A lysine on an exposed β-strand sits at the centre of this site, with an arginine beside it and a helix presenting a tryptophan nearby. The target is an AP2 domain-containing protein from Micromonospora, and the binder is an antibody Fv, numbered sequentially along each chain. All structures and outcomes here are computed, and none has been checked by experiment.

Target: MRIERHWWNGDRSLRGRRDVYIRTDGQRWEVEAQTGGIAGRSKLHPCPGRASAEILADAWRGGRPEWREVVA

Starting Fv: VH: EVQLVESGGGLVQPGGSLRLSCAASGFTIEDYYIHWVRQAPGKGLEWVAYIDTEIGLISYADSVKGRFTISADTSKNTAYLQMNSLRAEDTAVYYCARSIAERVGGKIRYTLSSMAYWGQGTLVTVSS VL: DIQMTQSPSSLSASVGDRVTITCRASQSISDYLAWYQQKPGKAPKLLIYSADNLQSGVPSRFSGSRSGTDFTLTISSLQPEDFATYYCQQGSSSPFTFGQGTKVEIK

In silico complex, binder last:
């Protein structure tokens, strides 16, 4: 599944880094909540569609402005 | 050793309330999804609710929405199911269950929906 | 809600038989499907997750497969301890619905 959207909290520490991804293959949608970078741990939340994935990704970020979107 | 122990079941009249507890040991509930699943006597499994305590995600089956409340106390490593306005059709054994964790390419992934560990269940009987 | 249609609802088999249980989802669930075994008076036990991954400690005679929205649990050579009820469960979206179960009985 491809990355549709990606944010991170700007924390460069190994344990403080948080990333949120929206992933899709066009029909399935997932939110990945990652702790500790790509080598850390993650939670996977299937979503029924894009709108649900966007809402969940925002909730995971807690609406906090310090999160940065990674633009492709 | 991973363990989940349910308690709080019993006999209650229709319209009554009960609070179930799911005491967890051998893991930290913040890292996993915790589910409640019930089984009426002689019937199949019915998913009831889940909670993710890290960001406060909660979802309920339509059959219990508005009557049941899932919660957790992370300091006690315990999840709860508050059941209000109980009906005869809520009679069941109630299980709590923990999501799976798997290692993929050196990363640990916690998947919401597959339930690797289950408690022994607690019986709730709703009858006049 | 995603409906999970499990078949057969029961079957009779002998020790050593190859047993196949099927589960159909009412819409795409990708590979988000689990299989559970339940014996009377006991909690369910996870056998297969993500359609075809064997859970740790589960004997290799159990296997899972997927074809589109059709999922299959196979027991290659039925053992005495395998007489139980089996459930599929979709994990794609809440509510995480179960199939109605398949009771495997001794013939």

In the starting model, which is the first baseline, heavy Asp31, Asp52 and Glu54 form salt bridges with that basic pair, target Arg41 and Lys43. CDR-H3 runs alongside the strand, hydrogen-bonding backbone to backbone with target Ser42 and Leu44. CDR-H2 meets the helix, while CDR-L1 reaches target Arg28, Glu30 and Pro46.

## Design 1: light 30 and 31

Light Ser30→Glu with Asp31→Lys is predicted to be harmful. In the baseline, Ser30 hydrogen-bonds to target Arg28 and Asp31 grazes it. The variant cannot be placed reliably. Lysine near arginine could be repulsive, but the two mutations are not separable.

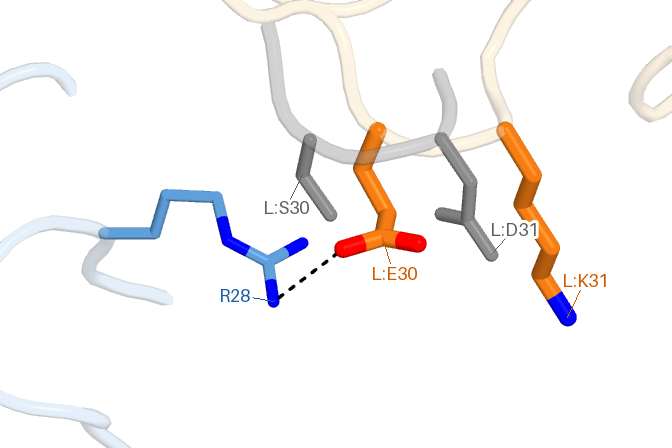
Light Ser30→Glu and Asp31→Lys near target Arg28, with old side chains gray, new ones orange and target residues blue. The close-ups each come from a single predicted structure, whose polar contacts are dashed; some don't hold up in repeat predictions, and the text doesn't count them.

## Design 2: heavy 111

Heavy Thr111→Asp makes a poorer predicted binder. This CDR-H3 threonine only brushes target Leu44, and the mutant's pose is uncertain. A carboxylate may be costly to accommodate beside a hydrophobic side chain.

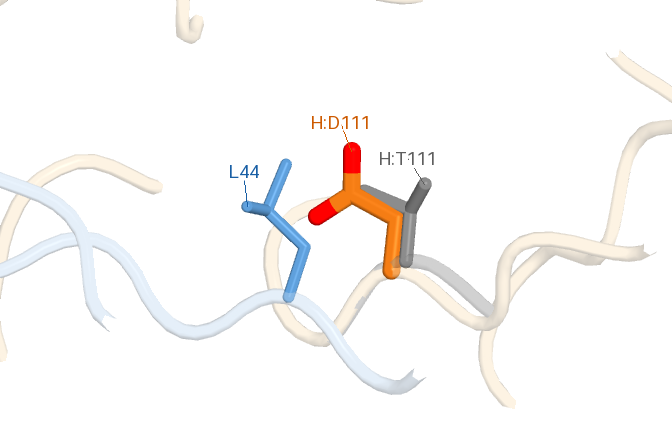
Heavy Thr111→Asp beside target Leu44.

## Design 3: heavy 57 and 110

The calculation disfavors heavy Leu57→Ile with Tyr110→Trp. Leu57 rests against target Leu56 on the helix. Tyr110 lies over target Arg41 and Lys43 while its backbone pairs with Ser42 and Leu44. No dependable pose emerges; either the larger ring or the β-branch might disturb the fit.

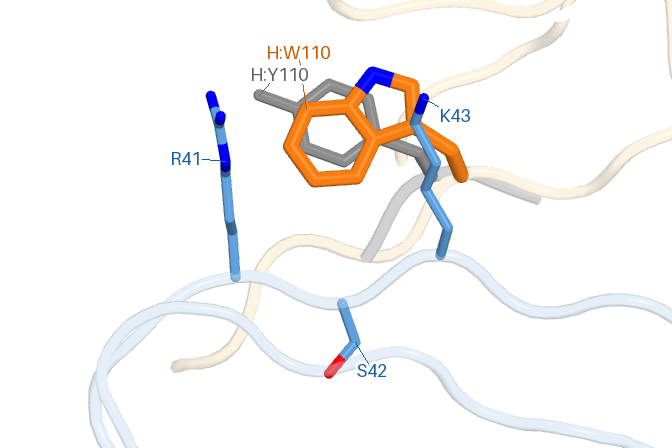
Heavy Tyr110→Trp with target Arg41, Ser42 and Lys43.

## Design 4: heavy 54

With heavy Glu54→Lys, predicted binding is weaker. The glutamate bridges target Arg41 and Lys43 and leans on Trp60. Although the new arrangement is unresolved, the likely problem is that a positive charge replaces the partner of two basic residues.

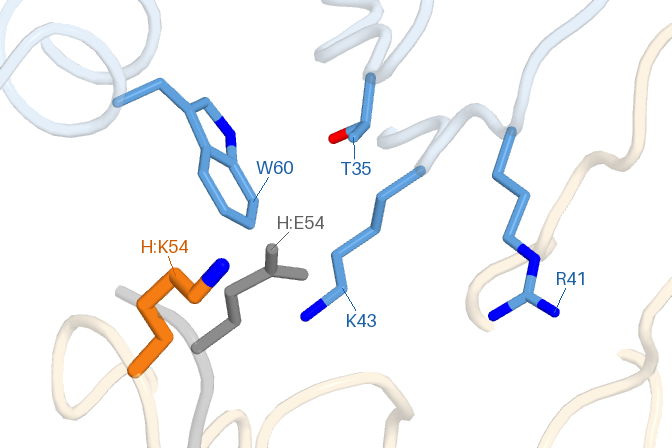
Heavy Glu54→Lys among target Thr35, Arg41, Lys43 and Trp60.

## Design 5: heavy 107 and 112

Heavy Lys107→Tyr with Leu112→Ser is predicted to be harmless, with no clear gain. At 107, a salt bridge to target Glu32 becomes a hydrogen bond, and contact spreads from Gly40 to Ile38, Arg41 and Ser42. Ser112 keeps the backbone bond to target Leu44 and touches His45. Broader contact may offset the lost charge pair, but the baseline stays.

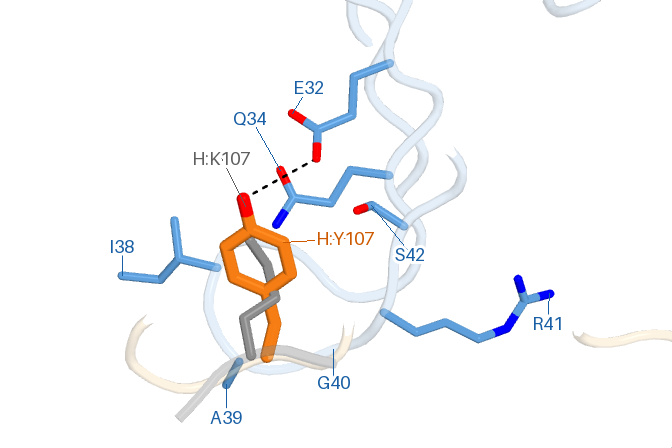
Heavy Lys107→Tyr near target Glu32, Ile38 and Gly40 to Ser42.

## Design 6: light 92

Light Ser92→Trp is predicted to diminish binding. The CDR-L3 serine skims target Pro46 and Cys47. The model cannot settle on a pose for the variant, perhaps because a rigid indole fits this edge poorly.

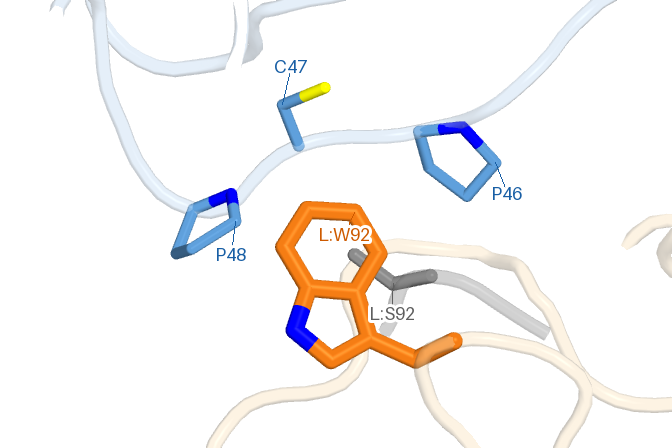
Light Ser92→Trp beside target Pro46, Cys47 and Pro48.

## Design 7: heavy 32 and 57

Heavy Tyr32→Trp with Leu57→Ala gives weaker predicted binding. Tyr32 has only a glancing contact with target Lys43, and alanine would probably fall short of Leu56. There is no trustworthy pose to test this. Both designs altering Leu57 fare worse, but each carries a second mutation.

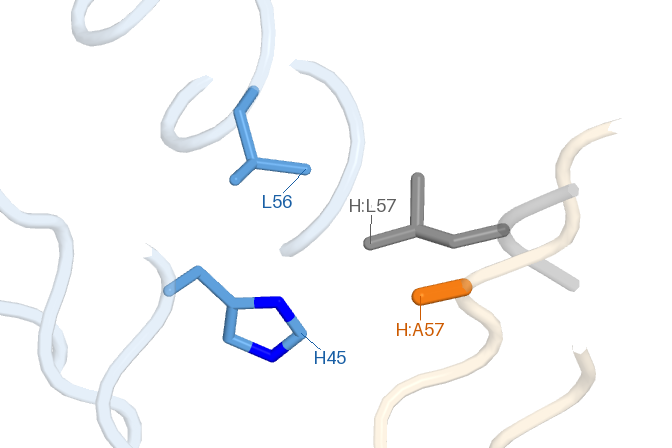
Heavy Leu57→Ala near target His45 and Leu56.

## Design 8: heavy 55 and 106

Heavy Ile55→Tyr with Gly106→Asp leaves predicted binding about level. Ile55 sits against target Trp60, and Gly106 just reaches Ala39. With the variant's placement in doubt, the contacts cannot explain the tie, and neither mutation is kept.

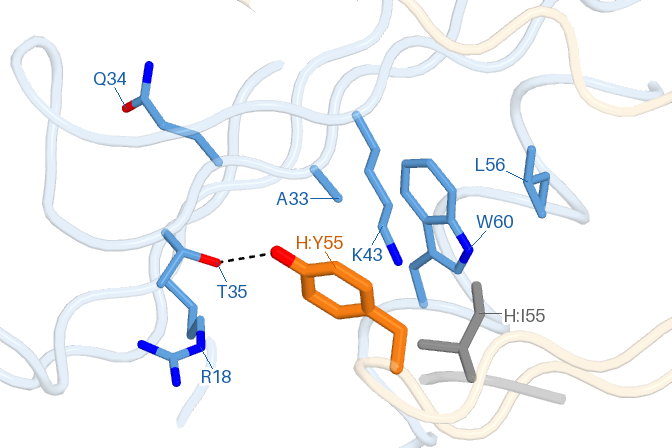
Heavy Ile55→Tyr with surrounding target residues, including Lys43, Leu56 and Trp60.

## Design 9: heavy 31 and 54

Heavy Asp31→Asn with Glu54→Lys is disfavored by the calculation. Both acids pair with target Arg41 in the baseline, and the variant has no reliable pose. Since Lys54 is already unfavorable alone, this says little about Asn31.

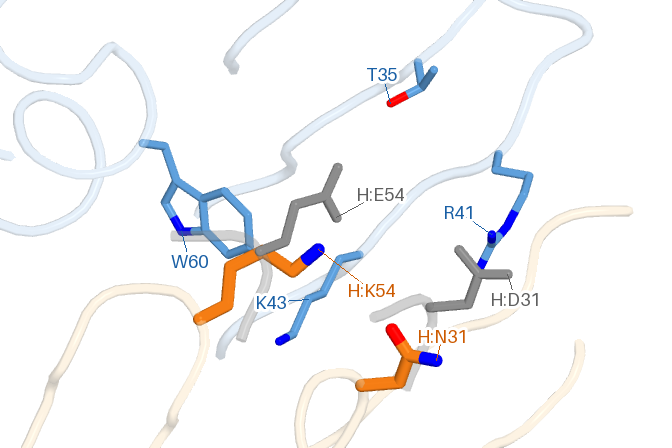
Heavy Asp31→Asn and Glu54→Lys around target Arg41, Lys43 and Trp60.

## Design 10: light 30

Light Ser30→Thr makes no clear difference to predicted binding and is not retained. Threonine keeps a hydroxyl that could bond to target Arg28 as serine does, though the pose is too uncertain to show it.

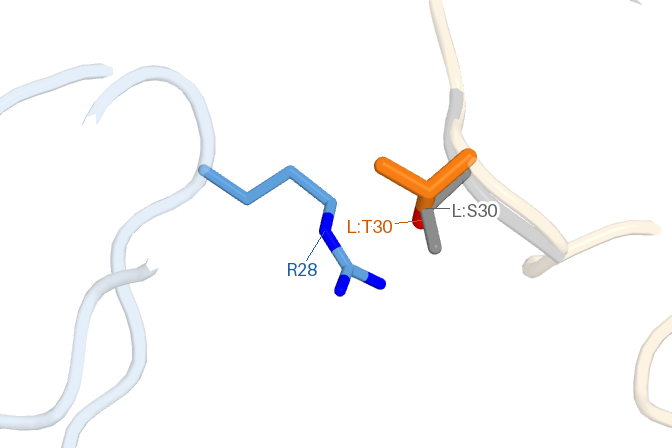
Light Ser30→Thr beside target Arg28, with the variant laid onto the earlier pose.

## Design 11: light 32

Light Tyr32→Gln is a poorer predicted binder. The tyrosine hydrogen-bonds to target Glu30 and lies against Pro46. Glutamine's position is undetermined, but it lacks the flat ring that proline often stacks against, a plausible reason for the loss.

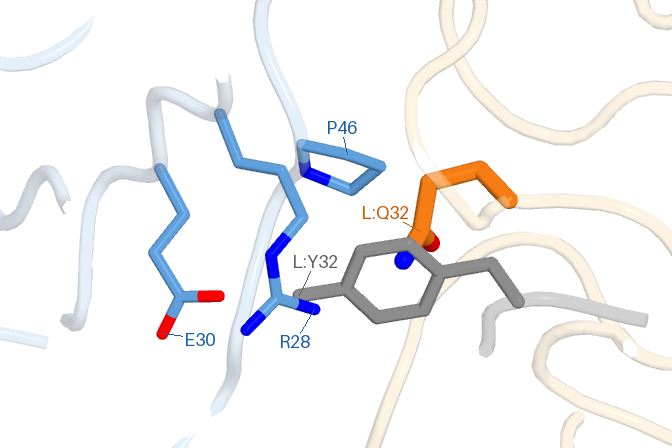
Light Tyr32→Gln with target Arg28, Glu30 and Pro46.

## Design 12: heavy 108 and light 30

Heavy Ile108→Thr with light Ser30→Tyr is predicted to boost binding, and becomes the baseline. Tyr30 stays against target Arg28 but drops the hydrogen bond. Thr108 makes no persistent target contact, whereas Ile108 had a backbone bond to Ser42; heavy Tyr110 now also presses against that serine. An aromatic face suits arginine, but the contacts do not reveal which mutation helps.

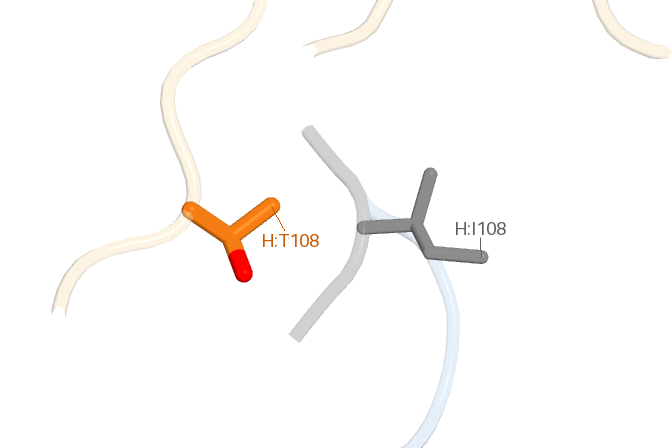
Heavy Ile108→Thr, with the old binder laid onto the new pose and no target residue close enough to draw.

## Design 13: heavy 107

Heavy Lys107→Arg is favored by the calculation and is carried forward. In the current baseline, the lysine has no stable partner. Arginine forms a salt bridge with target Glu32 and lies along Ile38. Its longer reach and broad guanidinium group may outweigh a close approach to the like-charged target Arg23 and the loss of heavy Tyr110's packing against Ser42.

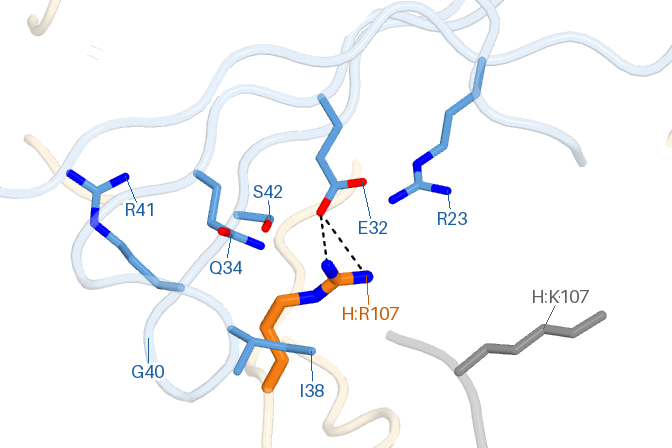
Heavy Lys107→Arg near target Arg23, Glu32 and Ile38, with the old binder laid onto the new pose.

## Design 14: heavy 110 and 111

With heavy Tyr110→Val and Thr111→Ser, predicted binding is much stronger, and this becomes the baseline. Val110 keeps the packing against target Arg41 and Lys43 and the backbone bonds to Ser42 and Leu44. Ser111, like threonine, only grazes Leu44. Heavy Tyr33 gains a hydrogen bond to the Leu44 backbone, while light Tyr32 loses packing against target Glu30.

Valine favors strand geometry, and two smaller side chains may let the loop seat better. Still, such modest contact changes hardly explain so large a gain, and neither mutation is tested alone.

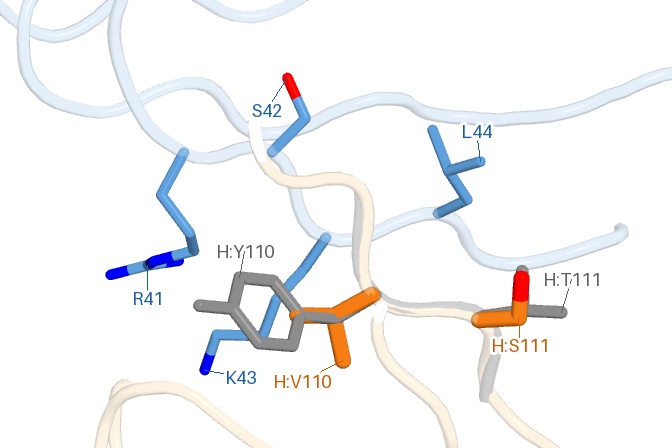
Heavy Tyr110→Val and Thr111→Ser along target Arg41 to Leu44.

## Design 15: heavy 53 and light 92

Heavy Thr53→Ser with light Ser92→Arg is predicted to be neutral, so the baseline stands. Neither residue at 53 engages the target consistently. Arg92 hydrogen-bonds to the backbone of target Cys47, where serine merely brushed Pro46. Meanwhile, heavy Ile55 and Leu57 lose contact with target Ala59 and Leu56, respectively, which may cancel the benefit.

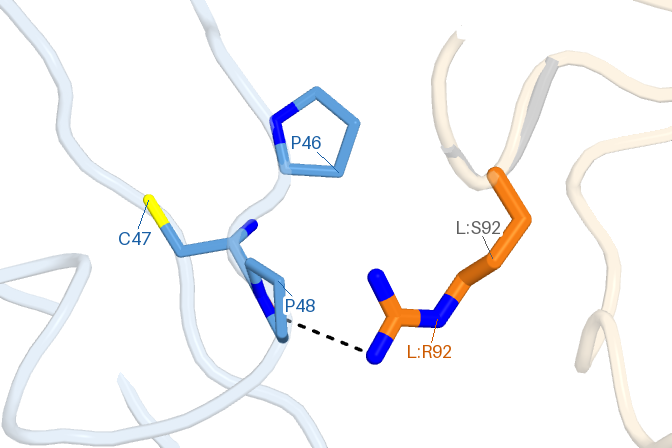
Light Ser92→Arg beside target Pro46, Cys47 and Pro48.

## The resulting Fv

Design 14 is the best overall, a far better predicted binder than the start, with a confidently modelled interface. It carries heavy Arg107, Thr108, Val110 and Ser111, plus light Tyr30.

Final Fv: VH: EVQLVESGGGLVQPGGSLRLSCAASGFTIEDYYIHWVRQAPGKGLEWVAYIDTEIGLISYADSVKGRFTISADTSKNTAYLQMNSLRAEDTAVYYCARSIAERVGGRTRVSLSSMAYWGQGTLVTVSS VL: DIQMTQSPSSLSASVGDRVTITCRASQSIYDYLAWYQQKPGKAPKLLIYSADNLQSGVPSRFSGSRSGTDFTLTISSLQPEDFATYYCQQGSSSPFTFGQGTKVEIK

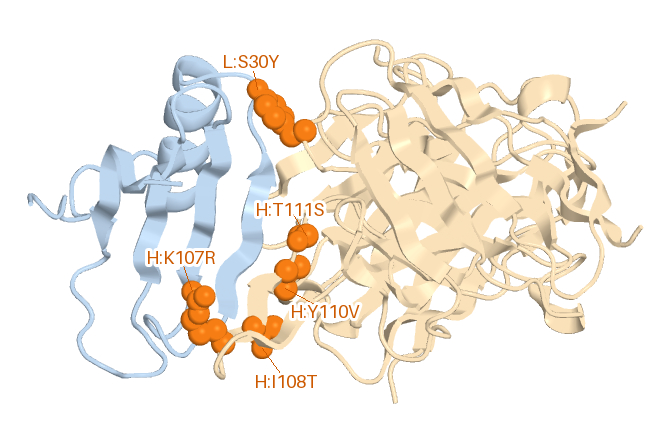
The final complex, with the target pale blue, the binder pale orange and side chains that differ from the start as orange spheres.

## What the target wants

The predictions favor a CDR-H3 that pairs with the exposed strand. In the final model, heavy Thr108 makes backbone bonds to target Gly40 and Ser42, and Val110 to Ser42 and Leu44. Compact, uncharged residues at heavy 110 and 111 do best as a pair. Arginine is preferred to lysine at heavy 107, although the final model shows it against target Ile38 and Ala39 without the Glu32 salt bridge.

Around that strand, the favored design keeps acids at heavy 31, 52 and 54 for target Arg41 and Lys43, and aliphatic side chains at heavy 55 and 57 for the helix. Tyrosines complete the interface: heavy 33 and 50 at target His45, light 30 at Arg28 and light 32 at Pro46.

The calculations argue against lysine at heavy 54, aspartate at heavy 111, tryptophan at light 92 and glutamine at light 32. They also caution, less firmly, against enlarging heavy 110 or replacing heavy Leu57, changes seen only in combination.